The target is a DUF1540 domain-containing protein from Clostridium.

Target sequence: MTTLRCGVTDCNHNKQNCCCNIEITVGGQEAEIPSDTRCKNFDYKYEALSSDIRDINPNLYINCCVDKCIYNKAQMCTAKEIEVGNNLKSYESDTQCNTFVER

Starting nanobody, numbered sequentially along the chain: QVQLQESGGGLVQAGGSLRLSCAASGNSFSYYDMGWYRQAPGKEREFVAAISSLSGTEYADSVKGRFTISRDNAKNTVYLQMNSLKPEDTAVYYCASGGRKYWGQGTQVTVSS

All structures and binding outcomes here come from computational prediction, not from experiment.

Trial 1 is A50P+E58P, both in the binder's CDR2. Ala50 packs against the target's Leu88, and Glu58 hydrogen-bonds to the target's Gln96. The variant ranks far lower than the starting design, which remains the incumbent (the best so far). No reliable pose emerges. Proline cannot replace the glutamate's hydrogen bond and may distort the backbone at either site.

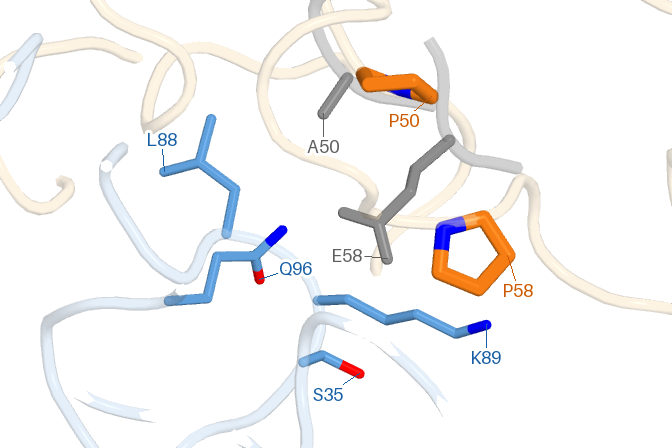
A50P+E58P laid onto the starting pose near target Leu88 and Gln96, with old side chains gray, new ones orange and target residues blue. Each close-up shows one of several predicted models, with close polar atoms joined by dashes; a bond that most other predictions lack is treated as absent in the text.

Trial 2 makes G56Y in CDR2, where the glycine has no consistent contact with the target. It ranks higher and becomes the incumbent. Tyr56 packs against target Asn98, and this added surface probably outweighs the loss of binder Ser53's hydrogen bond to target Arg5.

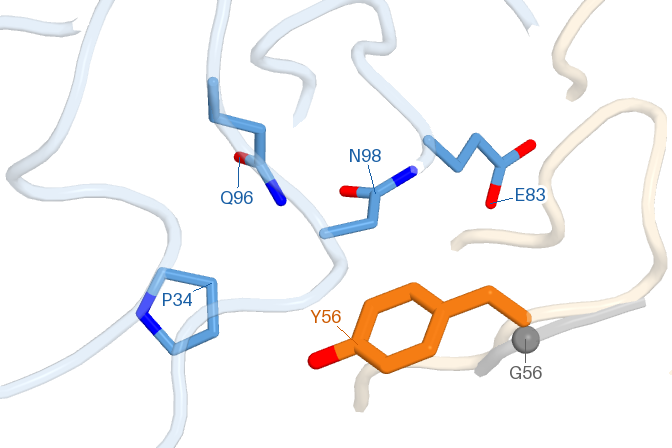
G56Y with target Pro34, Glu83, Gln96 and Asn98.

Trial 3 tries G35K+L54Q. Gly35 in CDR1 only grazes target Leu88, while Leu54 in CDR2 rests on target Arg5 and Glu83 and makes a backbone hydrogen bond to the latter. The pair ranks far lower. Gln54 keeps those contacts, and Lys35 bonds to the backbone of target Asn87. However, binder Tyr37, Phe47 and Ala50 all lose contacts with target Leu88 or Lys89, though Glu58 picks up Leu88. The long lysine may be displacing that target loop.

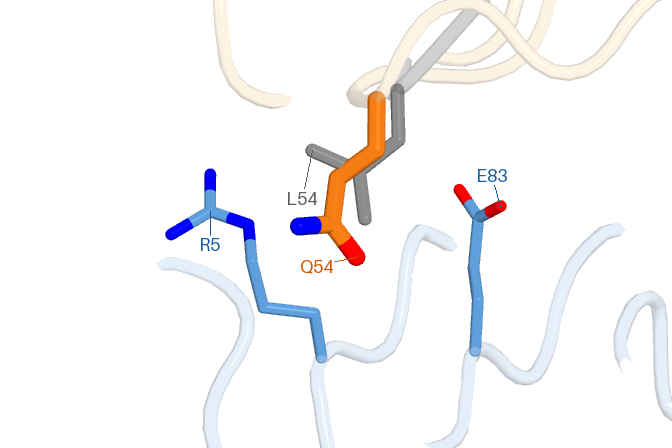
L54Q beside target Arg5 and Glu83.

Trial 4, D33E+G35H, changes CDR1. Asp33 packs against target Gly7 and Asn86 and hydrogen-bonds to the Asn86 backbone, despite lying near the like-charged target Glu83. Gly35 brushes target Leu88. The result ranks far below the incumbent, with no dependable pose. Both replacements are larger, so crowding is plausible, but neither can be singled out.

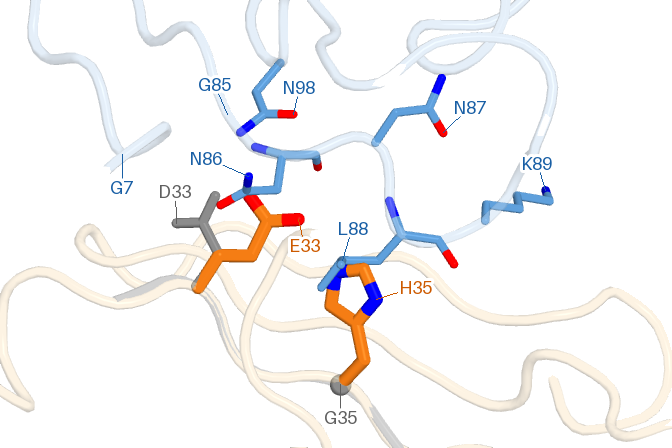
D33E+G35H laid onto the incumbent's pose near target Gly7, Asn86 and Leu88.

Trial 5 combines Y31R in CDR1 with S53Y in CDR2. Tyr31 packs against target Gln16 and Asn17, with a backbone hydrogen bond to Asn17. Ser53 only skims target Arg5, Gly7, Asn17 and Glu83. This variant ranks higher, and both edits join Tyr56 in the new incumbent. Arg31 keeps the old contacts and adds a hydrogen bond to Asn17, while Tyr53 lies against target Cys6, Gly7 and Asn17. Either gain could offset the loss of binder Leu54's backbone bond to Glu83.

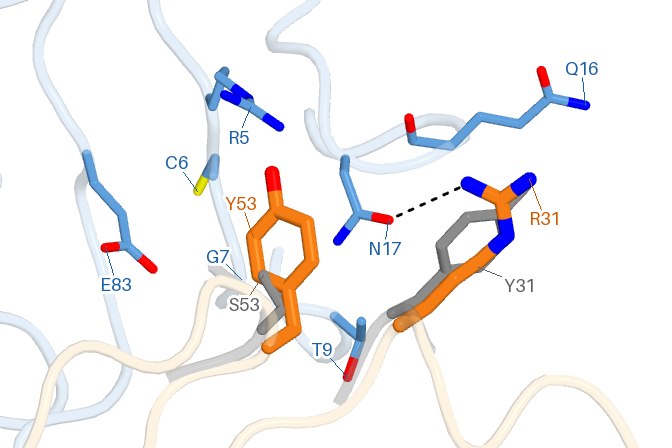
Y31R+S53Y with target Cys6, Gly7, Gln16 and Asn17.

In trial 6, S52V+L54E, the binder's Ser52 starts out hydrogen-bonded to target Glu83, and Leu54 packed against target Arg5 and Glu83. The ranking is far lower, and the complex cannot be placed with confidence. Valine has no hydroxyl to offer Glu83, and Glu54 would put a negative charge beside it, so either edit could be responsible.

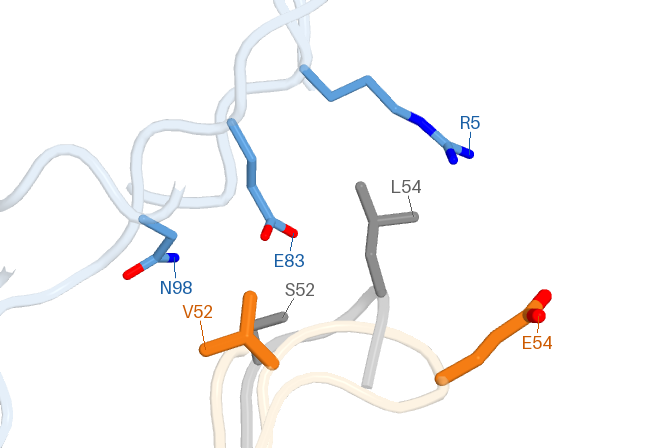
S52V+L54E near target Arg5 and Glu83.

Trial 7 is Y53S+G99A. Tyr53 covers target Cys6, Gly7 and Asn17, and Gly99 in CDR3 lightly touches target Asn86 and Leu88. The design ranks far lower. Ser53 and Ala99 make only glancing contact, and binder Arg31 loses its added bond to Asn17. Binder Asp33 and Tyr37 also lose packing, although Leu54 regains its backbone bond. Removing the ring probably matters, but the alanine may share the blame.

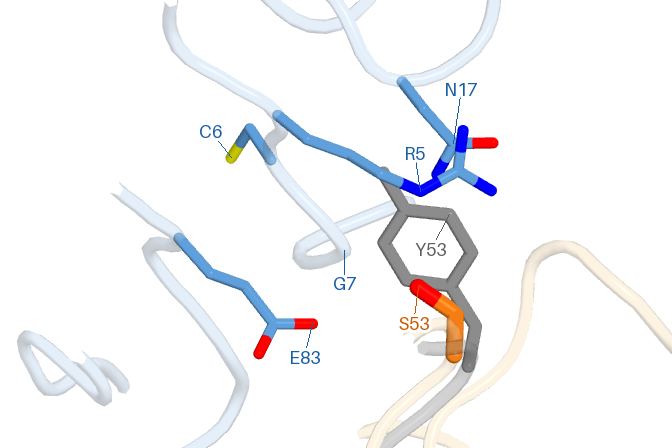
Y53S with target Arg5, Cys6, Gly7, Asn17 and Glu83.

Trial 8, Y56F, removes the hydroxyl from the ring that sits on target Asn98. It ranks about level, so the incumbent keeps Tyr56. Phe56 packs against Asn98 and also target Pro34, which suggests that the ring is the useful part.

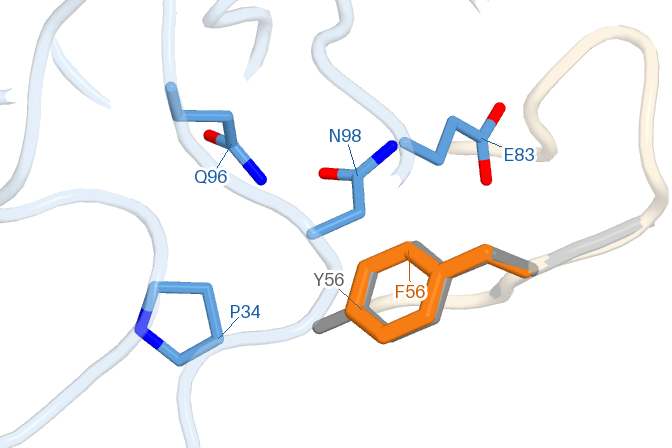
Y56F with target Pro34 and Asn98.

Trial 9 brings Y53D+Y56S. Tyr53 lies on target Cys6, Gly7 and Asn17, and Tyr56 on target Asn98. The variant falls far lower in rank and has no trustworthy pose. Small polar side chains presumably cannot replace the broad surfaces of the rings, and Asp53 may also be repelled by target Glu83.

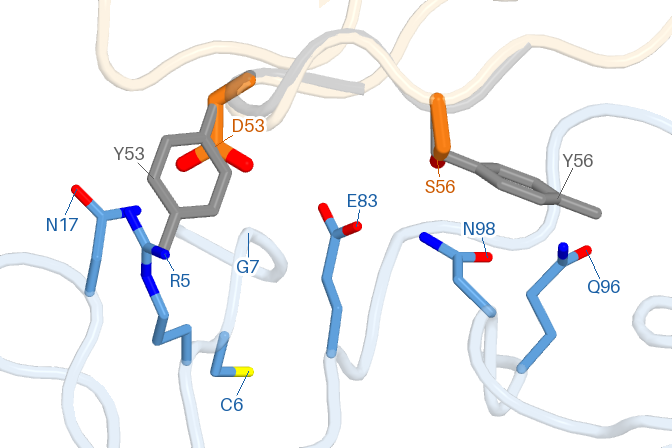
Y53D+Y56S laid onto the incumbent's pose near target Cys6, Gly7, Asn17 and Asn98.

Trial 10 is D33M alone. The aspartate touches target Gly7 and Asn86, bonds to the Asn86 backbone and sits near target Glu83. Methionine ranks far lower. It packs against target Gly85, Asn86 and Leu88, but the hydrogen bond is gone, and binder Tyr37 stops packing on Leu88. A short polar side chain seems to be worth more here than relief from the charge repulsion.

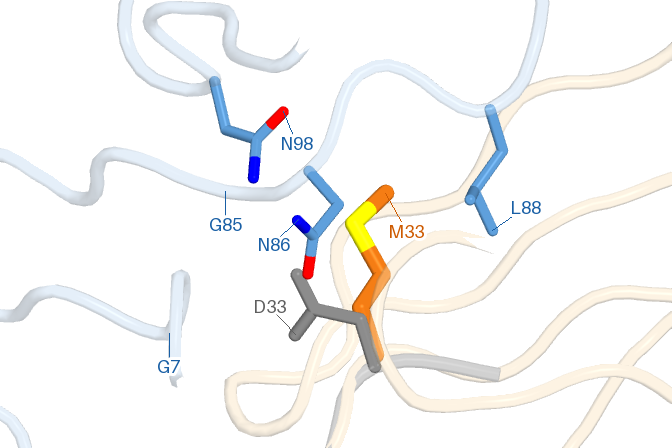
D33M with target Gly7, Gly85, Asn86 and Leu88.

Trial 11, S52E, replaces the serine that hydrogen-bonds to target Glu83. It ranks far lower, and no convincing pose is found. The likely cause is that a small hydrogen-bond donor gives way to a longer acid facing another acid.

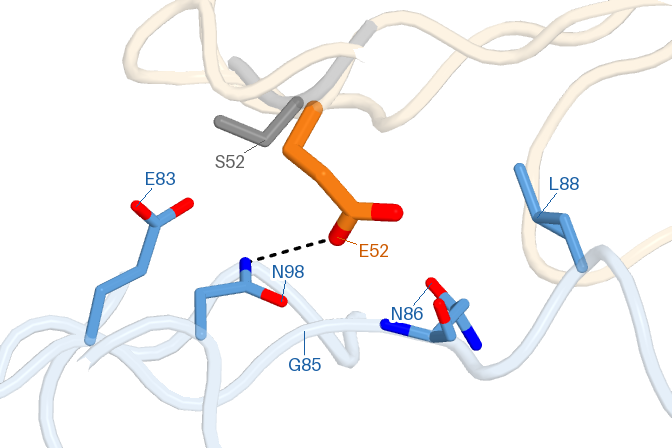
S52E near target Glu83, Gly85 and Asn86.

Trial 12 makes G35L+G99P. Both glycines are in slight contact with target Leu88, and Gly99 also with target Asn86. Together the edits rank far lower. Leu35 packs against Leu88 and Pro99 against target Asp10, and binder Tyr56 and Glu58 now reach Leu88. But binder Tyr37 trades its packing and hydrogen bond at Leu88 for contact with target Tyr91, and Asp33 leaves target Gly7. The added bulk appears to shift the loop out of its earlier fit.

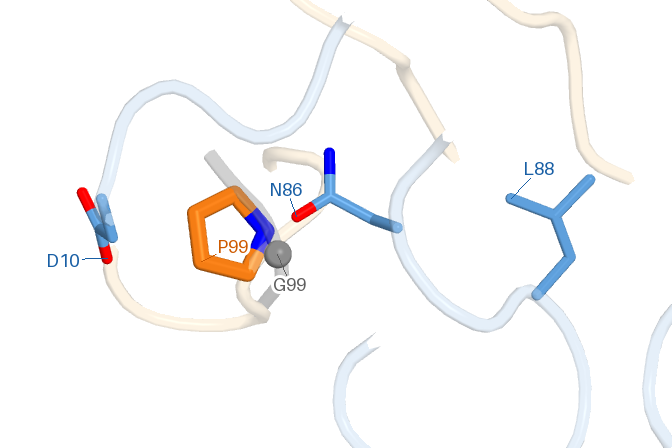
G99P with target Asp10, Asn86 and Leu88.

Trial 13 tests G35N by itself, at the glycine bordering target Leu88. This ranks far lower and yields no reliable pose. With the other edits at this position, it suggests a lack of room, whether the side chain is polar or nonpolar.

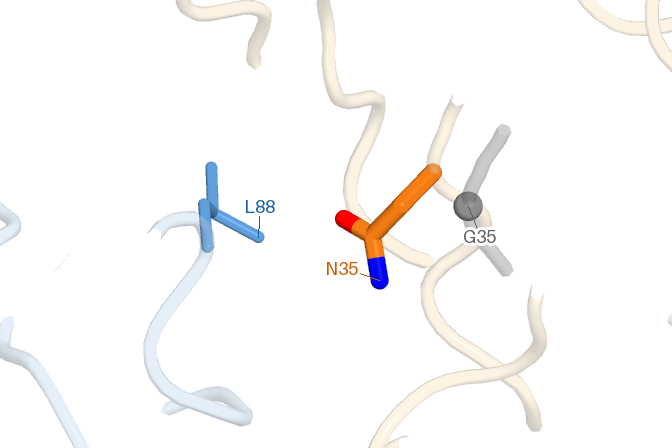
G35N beside target Leu88.

Trial 14 is Y53G+G98D. Tyr53 packs against target Cys6, Gly7 and Asn17, while Gly98 in CDR3 grazes target Asp10 and Asn86. The variant ranks lower. Gly53 makes little contact, binder Arg31 again loses its added bond, and Asp33 loses packing. Asp98 hydrogen-bonds to target Thr9 but sits near the like-charged Asp10. Backbone bonds from binder Ser30 to target Arg5 and from Leu54 to target Glu83 may soften the loss of the ring.

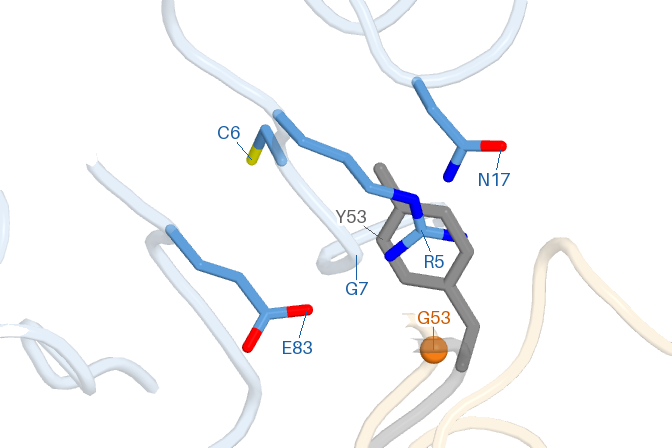
Y53G with target Arg5, Cys6, Gly7, Asn17 and Glu83.

Trial 15 introduces S52D+L54D. Ser52 bonds to target Glu83, and Leu54 leans on target Arg5 and Glu83. The pair ranks far lower, without a credible pose. Repulsion from Glu83 probably overrides any attraction to Arg5, in line with the other acidic edits here.

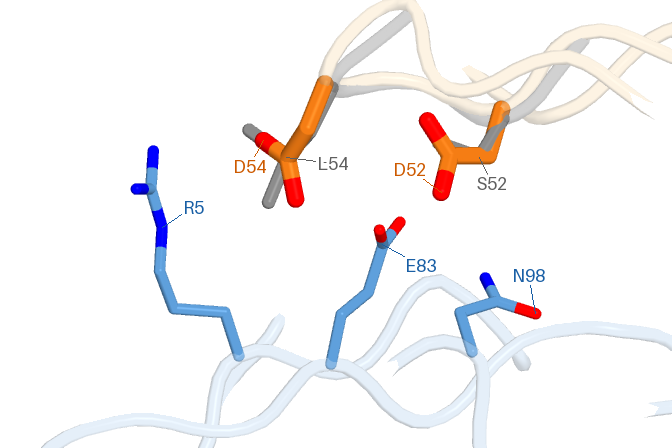
S52D+L54D laid onto the incumbent's pose near target Arg5 and Glu83.

Trial 16, G98Q, changes the CDR3 glycine that skims target Asp10 and Asn86. The rank is essentially unchanged, and the incumbent stays. Gln98 only brushes target Thr9 and Asn86, and binder Arg100 stops packing against target Leu88. The position seems to tolerate a neutral side chain without benefiting from it.

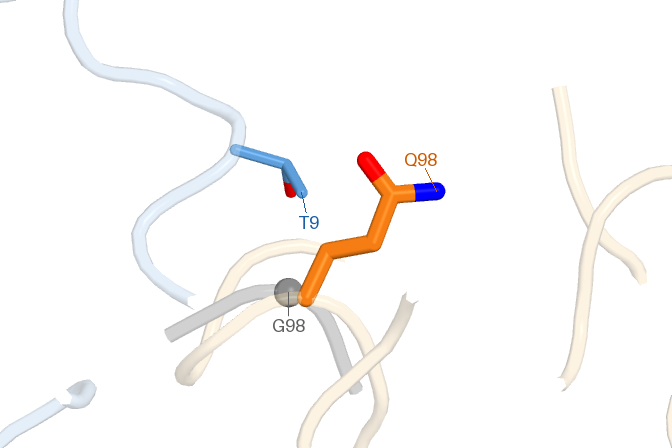
G98Q beside target Thr9.

The best design overall is the one from trial 5, carrying Y31R+S53Y+G56Y. It ranks far higher than the start, and its predicted interface is confident.

Final sequence: QVQLQESGGGLVQAGGSLRLSCAASGNSFSRYDMGWYRQAPGKEREFVAAISYLSYTEYADSVKGRFTISRDNAKNTVYLQMNSLKPEDTAVYYCASGGRKYWGQGTQVTVSS

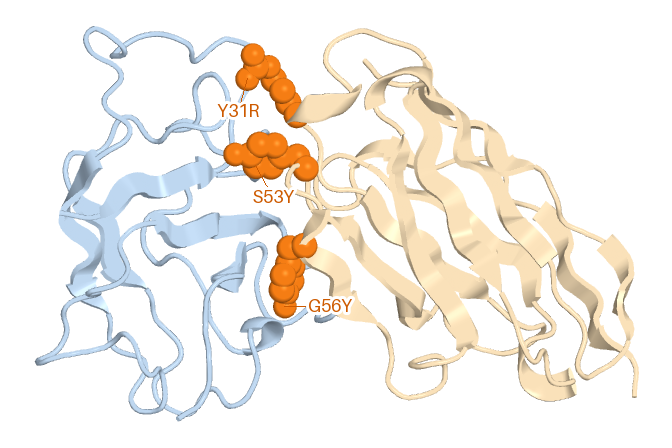
The final complex, with the target pale blue, the binder pale orange and the side chains that differ from the start as orange spheres.

The predictions favor a binder with aromatic rings in CDR2: tyrosine at 53 over target Cys6, Gly7 and Asn17, and tyrosine or phenylalanine at 56 against target Asn98. Arg31 suits target Gln16 and Asn17, though its contribution is never isolated. Short polar side chains are favored at 33 and 52, with aspartate bonding to the target's Asn86 backbone and serine to its Glu83. Binder Leu54 packs against target Arg5 and Glu83, and Glu58 bonds to target Gln96.

The target's Leu88 loop is held by binder Tyr37, Phe47, Ala50 and Arg100, and the predictions favor leaving it room with glycine at 35, and probably at 99. They disfavor new acids near target Glu83, especially at binder position 52, as well as paired prolines at 50 and 58 and new contacts that come at the expense of the fit around target Leu88.